The target is an antitoxin Xre/MbcA/ParS-like toxin-binding domain-containing protein from Rhodanobacteraceae.

Target sequence: MRQAVRSSKASDSLRNVSEELRGLDRVRDAAVQRAFSVLEEQHAAIAHLVIQSIGDRQRAARWMCMHQRAFGGRSAYDLLAEGDVDTVCDRLTANMPVPTIASQRDAAY

Starting nanobody, numbered sequentially along the chain: QLQLVESGGGLVQAGGSMRLSCAASRNIEGLILGWHRQAPGKQRELVAKILGTWTKYADSVKGRFTISRDNTKNTVYLQMNSLKVEDTAVYYCAAAPVGESDFYWGQGTQVTVSS

The two are predicted to dock like this:
């Protein structure tokens, strides 16, 4: 039979589950920061805008990876890979009033 | 606290040009800056906005209006060319930090385009 990747008595305990999940979180966090470093190297002006827009580098790096409804469930990286800077910047500036008869000042999208 | 003061409005003949200025009371770097306008009986509408070097325009003014800024003077501008009678409105300067729902608005400046 195929053996599970973590088949042992310890892998079934809640301690081992917690440790595994924390380990995956650390790996993901590092990847998020490395991805932002790529953005800084390849699109420095956009990276600067996102940092200024979000407030700090670590939050900007996480924001870039978020799947957003405004992006059709995709991330900002997905849009930039297609060359769509305008939709990303529209999202960053969404709190600027939208001129509609029914709308007032909207909360950020 | 941010105060915005518009200037440069007035009467202009259709086809003419006009430049609006908006002086801010403090540093505008990092802010979303914009120009809105309100014609009589209409809702206030976005004309142009700028964040960093990125700009966006209402379709009705693309190719005719240019938003710009000078961070050393804490000033945002709207260069309006090829003006039309339908551009007649009170023009408002706006500024906001990204992510905030409250905007800082100027008092507005009247632009009247005569045919």
């Amino acid at each position: 039979m195929r053996q599970a990747v973590r088949s042992s008595k310890a892998s079934d305990s809640l301690r081992n589950v917690s440790e595994e999940l924390r380990g995956l979180d650390r790996v993901r966090d590092a990847a998020v920061q490395r991805a932002f470093s790529v953005l800084e190297e390849q699109h420095a002006a956009i990276a600067h805008l996102v940092i200024q827009s979000i407030g700090d580098r670590q939050r900007a790096a996480r924001w870039m990876c978020m799947h957003q409804r405004a992006f059709g469930g995709r991330s900002a990286y997905d849009l930039l890979a297609e060359g769509d800077v305008d939709t990303v910047c529209d999202r960053l500036t969404a709190n600027m009033p939208v001129p509609t008869i029914a709308s007032q000042r909207d909360a950020a999208y | 606290q941010l105060q915005l003061v518009e200037s440069g409005g007035g009467l202009v003949q259709a086809g003419g040009s006009m430049r609006l200025s908006c002086a801010a009371s403090r540093n505008i770097e990092g802010l979303i800056l914009g120009w809105h306008r309100q014609a009589p009986g209409k809702q206030r509408e976005l004309v142009a906005k700028i964040l960093g070097t990125w700009t966006k325009y209402a379709d009705s003014v693309k190719g005719r209006f240019t938003i710009s800024r000078d961070n050393t003077k804490n000033t945002v501008y709207l260069q309006m060319n090829s003006l039309k009678v339908e551009d007649t409105a009170v023009y408002y300067c706006a500024a906001a930090p990204v992510g905030e729902s409250d905007f800082y608005w100027g008092q507005g400046t009247q632009v009247t385009v005569s045919s």

None of these binders has been made or assayed, and all structures and binding effects are computed predictions.

The first mutant, L51M/W54N in CDR2, is predicted to diminish binding sharply. In the starting design, which serves as the parent, L51 rests against target L49 and T93, while W54 lies over target C89, D90 and T93 and hydrogen-bonds to D86. The mutant cannot be placed reliably on the target. Asparagine probably covers too little surface to replace an indole ring, although its effect cannot be separated from that of the methionine.

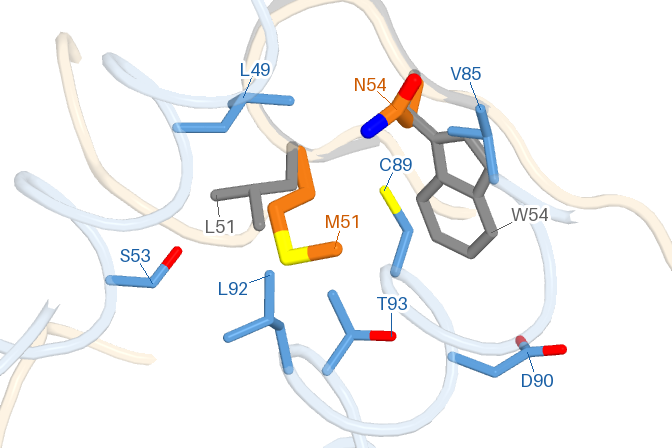
L51M/W54N overlaid on the parent's pose near target L49, C89, D90 and T93, with old side chains gray, new ones orange and target residues blue. Dashes in these pictures mark polar contacts in a single prediction; a bond that most other predictions lack is treated as absent in the text.

G30Y, in CDR1, gives a predicted loss. The parent's glycine only grazes target Q52, and the tyrosine mutant has no dependable pose. The ring may not fit there, or the loop may need the backbone freedom of glycine.

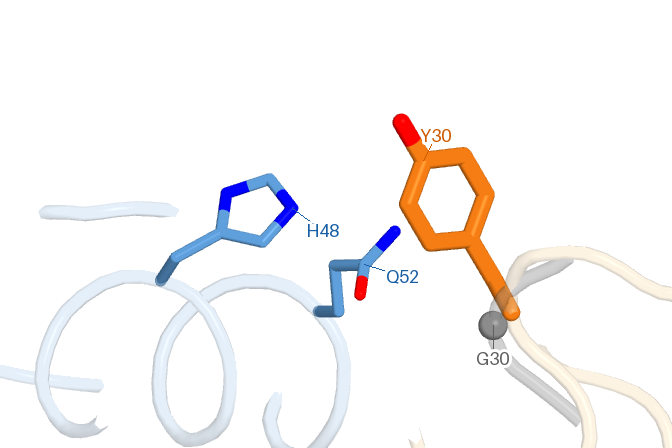
G30Y overlaid on the parent's pose, beside target H48 and Q52.

With A94V, at the base of CDR3, predicted binding is reduced. Binder A94 makes marginal contact with target M96, and the model finds no convincing arrangement once it becomes valine. A branched side chain may crowd the methionine or the binder residues around it.

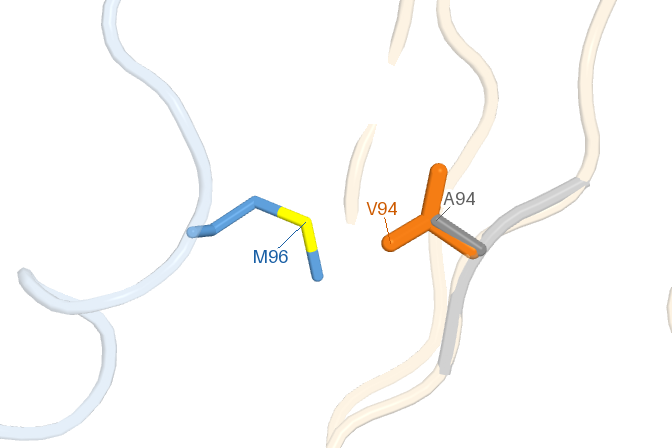
A94V overlaid on the parent's pose, beside target M96.

The CDR2 mutation K49H brings a large predicted loss. Binder K49 hydrogen-bonds to both the backbone and the side chain of target T93 and lies against T93 and M96. No reliable complex emerges with histidine, which is shorter and mostly uncharged, and presumably cannot reach the same partners.

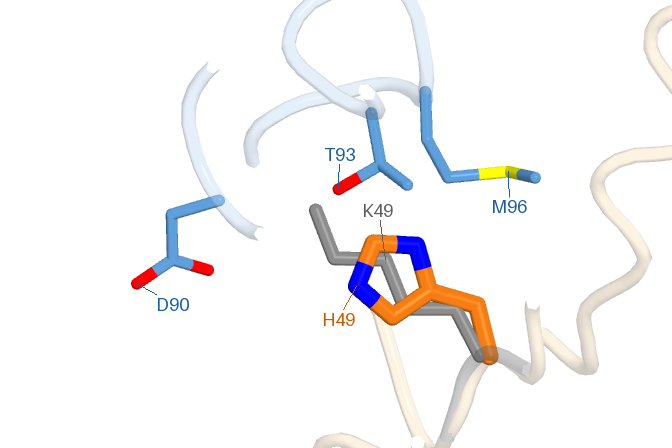
K49H overlaid on the parent's pose, with target D90, T93 and M96.

P97K, in CDR3, is predicted to boost binding. Proline and lysine both make a backbone hydrogen bond to target N95, so the contacts at this position do not explain the gain. Removing the proline ring may let the loop settle more favorably. This mutant becomes the parent, and P97K is carried forward.

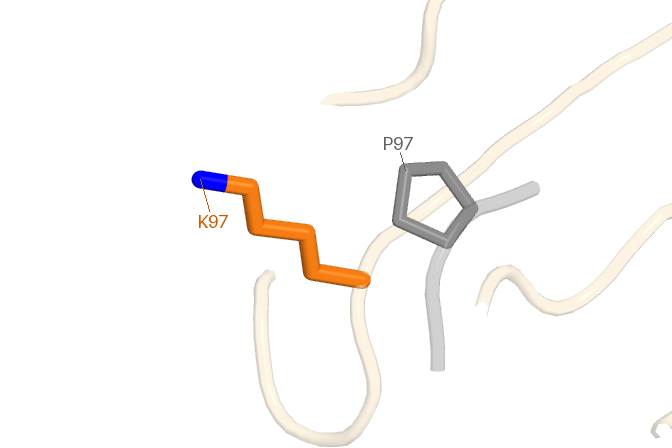
P97K, with no target residue near enough to be drawn.

K56W, in CDR2, is far inferior to the new parent by the score. Binder K56 forms a salt bridge with target D90 and touches target V98, whereas tryptophan merely brushes D90. The binder shifts: its K49 pairs with D90 and its W105 meets target P99, but K49 loses a hydrogen bond to the target M96 backbone. Binder L46 also leaves target V98, and binder V98 leaves target L92. A positive charge appears to suit this acidic site much better than a bulky neutral ring.

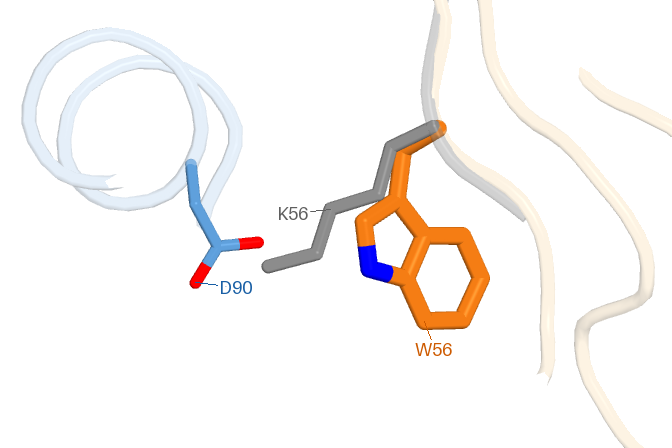
K56W beside target D90, with the parent overlaid on the mutant's pose.

Combining the CDR2 and CDR3 mutations W54P/E100Q greatly reduces predicted binding. The parent's W54 covers target D86, C89, D90 and T93 and hydrogen-bonds to D86, while its E100 bonds to target N95 through the backbone. The mutant's placement is uncertain. Glutamine could in principle keep a backbone bond, which makes the loss of the indole the likelier cause, but the pair does not establish this.

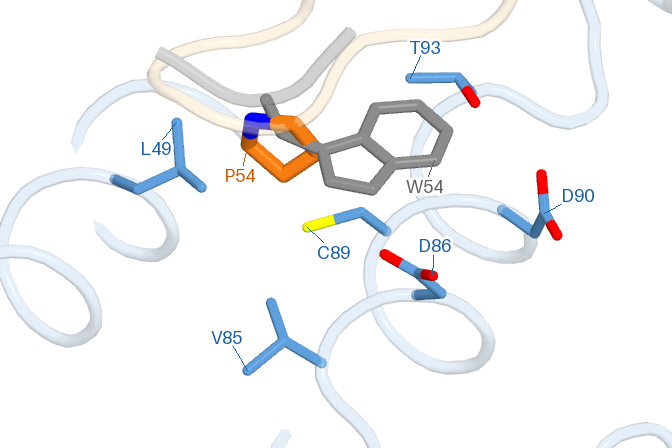
W54P overlaid on the parent's pose, with target D86, C89, D90 and T93.

G34I/L51I, spanning CDR1 and CDR2, produces a large predicted loss. Binder G34 sits just within reach of target M96, and L51 nestles among target L49, L92 and T93. No trustworthy pose is obtained. Isoleucine at 34 could take up space the methionine needs, while at 51 it alters the shape of a hydrophobic contact.

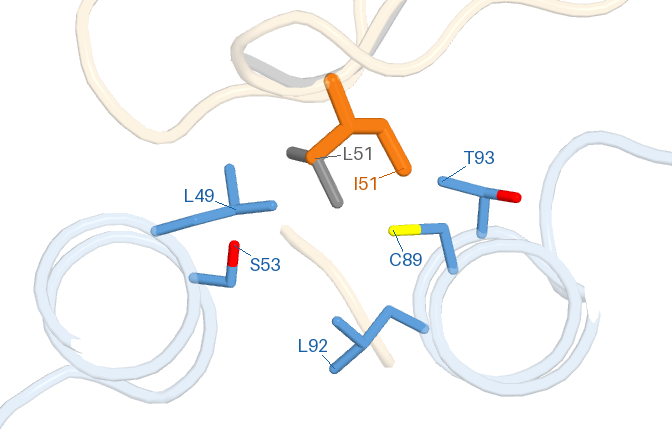
L51I overlaid on the parent's pose, with target L49, L92 and T93.

In CDR3, V98I/G99D is predicted to diminish binding. Binder V98 contacts target S53 and L92; isoleucine keeps S53 and adds a backbone hydrogen bond to target N95, but gives up L92. Binder G99 skims L92 and N95, and aspartate retains only the slight contact with N95. Withdrawal from L92, or a charge placed near that nonpolar side chain, may outweigh the new bond.

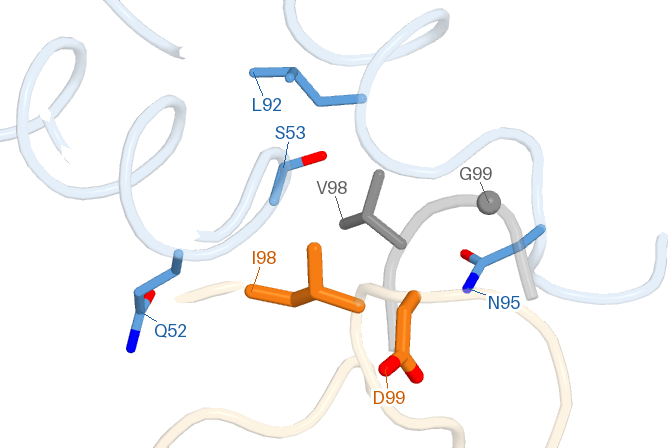
V98I/G99D with target Q52, S53, L92 and N95.

A58I/F103V is inferior by the score. In CDR2, A58 lightly touches target V98, whereas isoleucine has no consistent partner. In CDR3, F103 presses against target N95 and M96, which the smaller valine scarcely reaches. M96 gains contact with binder A94 but loses it with framework L46. Poorer enclosure of the methionine is a plausible explanation, though either mutation may contribute.

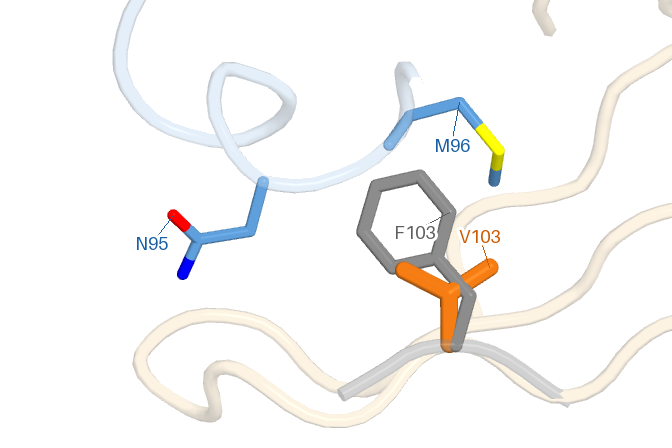
F103V beside target N95 and M96, with the parent overlaid on the mutant's pose.

For A58G/A95K, predicted binding is severely reduced. Both alanines make only glancing contacts, A58 in CDR2 with target V98 and A95 in CDR3 with target M96, yet the mutant has no well-defined pose. Such light contacts explain little. A long charged side chain may disturb the base of CDR3, or glycine may loosen CDR2.

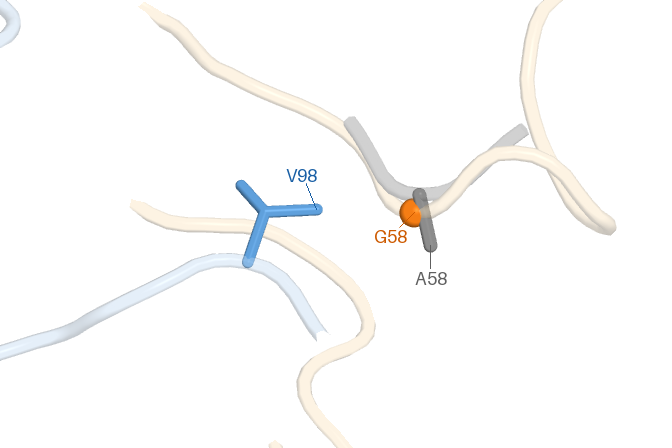
A58G overlaid on the parent's pose, beside target V98.

The single CDR3 mutation F103D causes a large predicted loss. It removes the ring that lies against target N95 and M96, and the model no longer places the binder with confidence. Aspartate offers little nonpolar surface and is costly to shield from water, so it is probably a poor neighbor for the methionine.

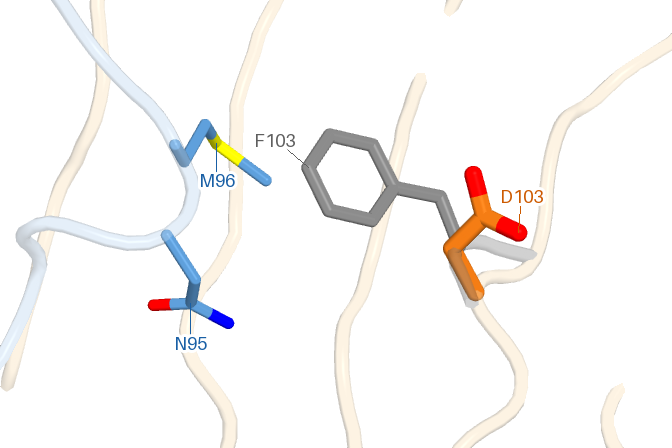
F103D overlaid on the parent's pose, with target N95 and M96.

G34F/K49Q, in CDR1 and CDR2, is predicted to diminish binding greatly. In the parent, G34 borders target M96, and K49 hydrogen-bonds to the target T93 side chain and to the backbones of T93 and M96, while also touching target V98. The mutant yields no credible complex. Glutamine lacks the reach and charge of lysine, and phenylalanine may obstruct M96; either could account for the result.

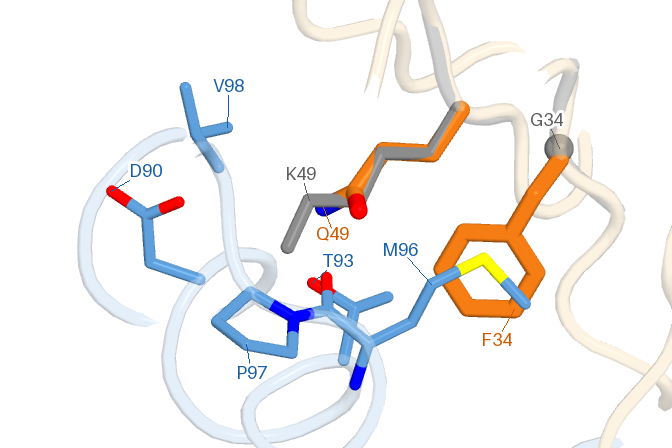
G34F/K49Q overlaid on the parent's pose, with target D90, T93, M96 and V98.

Two leucines, G52L/A95L, give a predicted loss. In CDR2, L52 turns the glycine's faint contact with target L49 into packing against L49 and Q52, while L95 in CDR3 remains as marginal to target M96 as the alanine. The binder moves, bringing its R44 and F103 onto target P99 and its K49 into a salt bridge with target D90. In exchange, binder L46 leaves target M96 and V98, and K49 loses its bond to the M96 backbone. The added contacts apparently fail to repay those surrendered.

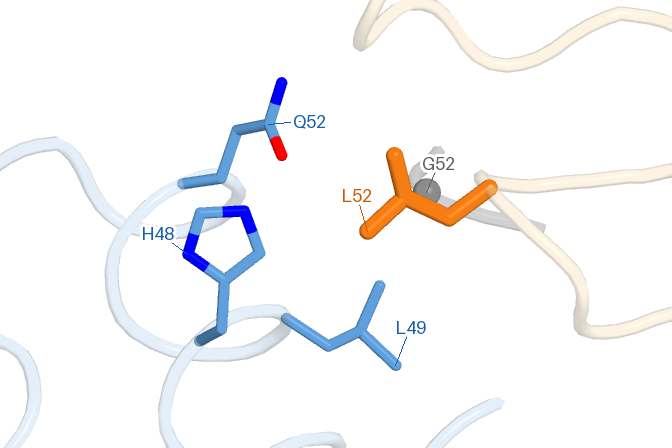
G52L with target H48, L49 and Q52.

With I32V/F103M, predicted binding is reduced. Valine in CDR1 keeps the isoleucine's contacts with target T93 and M96. Methionine in CDR3 keeps M96 but loses target N95, and binder K49 gains a salt bridge with target D90. Hydrophobic character alone seems insufficient here, although the cost could lie with the shorter valine, the missing ring or both.

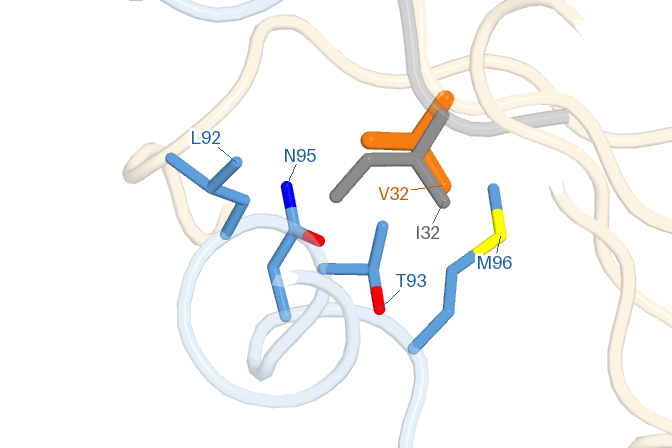
I32V with target L92, T93, N95 and M96.

L51I on its own is far inferior by the score. The parent's leucine fits against target L49, L92 and T93, whereas its isomer leaves the binder without a reliable pose. Since size and hydrophobicity hardly change, branching next to the backbone is the likely problem. This mutation would be enough to explain the G34I/L51I result, so the effect of G34I remains unknown.

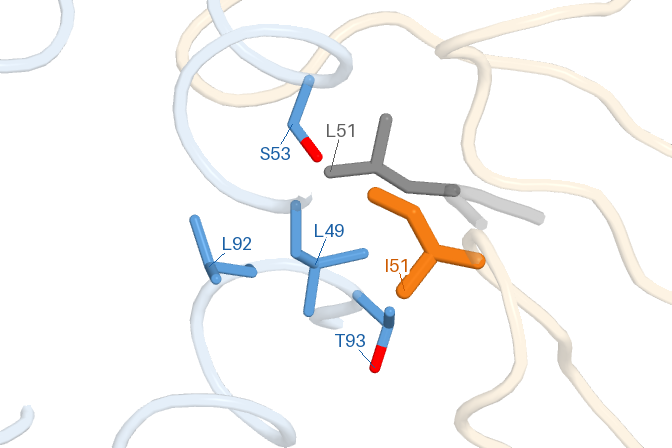
L51I with target L49, S53, L92 and T93.

E29D, in CDR1, leaves predicted binding essentially unchanged. The glutamate hydrogen-bonds to target H48, while the shorter aspartate only brushes target Q52. That bond seems to contribute little, as is common for polar contacts that compete with water. The parent keeps E29.

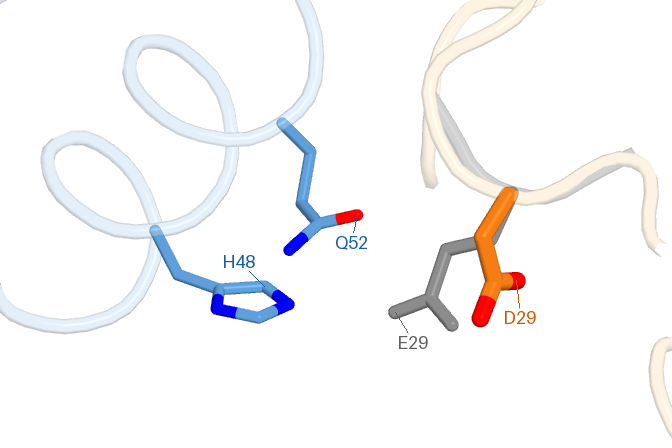
E29D with target H48 and Q52.

The CDR3 pair A96V/G99F gives a predicted gain. Binder position 96 stays in slight contact with target N95 and M96. At 99, glycine only skims target L92 and N95, whereas phenylalanine settles against target I54, W63 and L92. Covering this hydrophobic patch is the likeliest source of the gain, although a contribution from the valine cannot be excluded. Both mutations are kept.

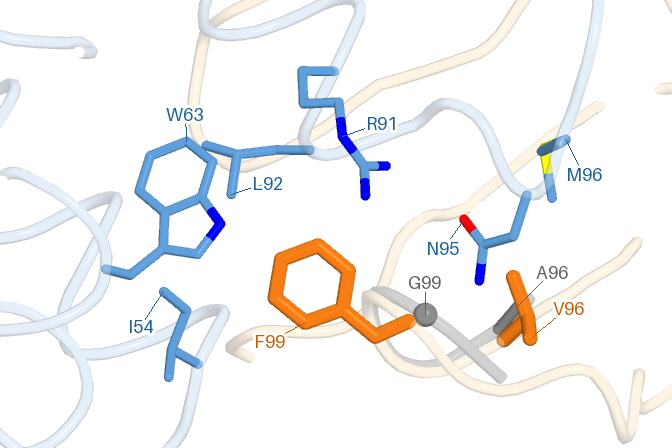
A96V/G99F with target I54, W63, L92, N95 and M96.

The best design overall is therefore A96V/P97K/G99F. Its predicted binding is much improved over that of the starting nanobody, and its interface is modelled with moderate confidence.

Final sequence: QLQLVESGGGLVQAGGSMRLSCAASRNIEGLILGWHRQAPGKQRELVAKILGTWTKYADSVKGRFTISRDNTKNTVYLQMNSLKVEDTAVYYCAAVKVFESDFYWGQGTQVTVSS

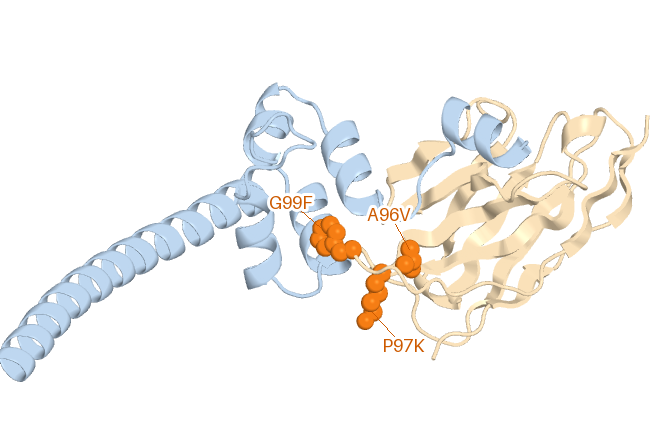
The final complex, with the target pale blue, the binder pale orange and the side chains of A96V/P97K/G99F as orange spheres.

Taken together, the predictions favor a binder that holds the target's helical stretch from D86 to T93 and surrounds M96 in the following loop. On the helix, they favor lysine at binder position 49 for hydrogen bonds to T93 and the adjoining loop backbone, leucine at 51 for its fit against target L49, L92 and T93, and lysine at 56 opposite target D90. Single substitutions at each bring large predicted losses. Tryptophan at 54, which bonds to target D86, also appears important, though it is replaced only in double mutants. Around target M96, the preferred arrangement retains binder I32, H36, L46 and an aromatic F103.

In CDR3, the predictions favor lysine over proline at 97 and, alongside V96, a phenylalanine at 99 that reaches target I54, W63 and L92, with the backbone bonds from binder 97 and 100 to target N95 preserved. They disfavor aspartate at 103, isoleucine at 51, tyrosine at 30 and valine at 94. On the weaker evidence of paired mutations, they also argue against bulk at 34 and 95 and an acidic residue at 99. Extra contacts appear worthwhile chiefly when they leave the existing fit around target D90, L92, T93 and M96 intact.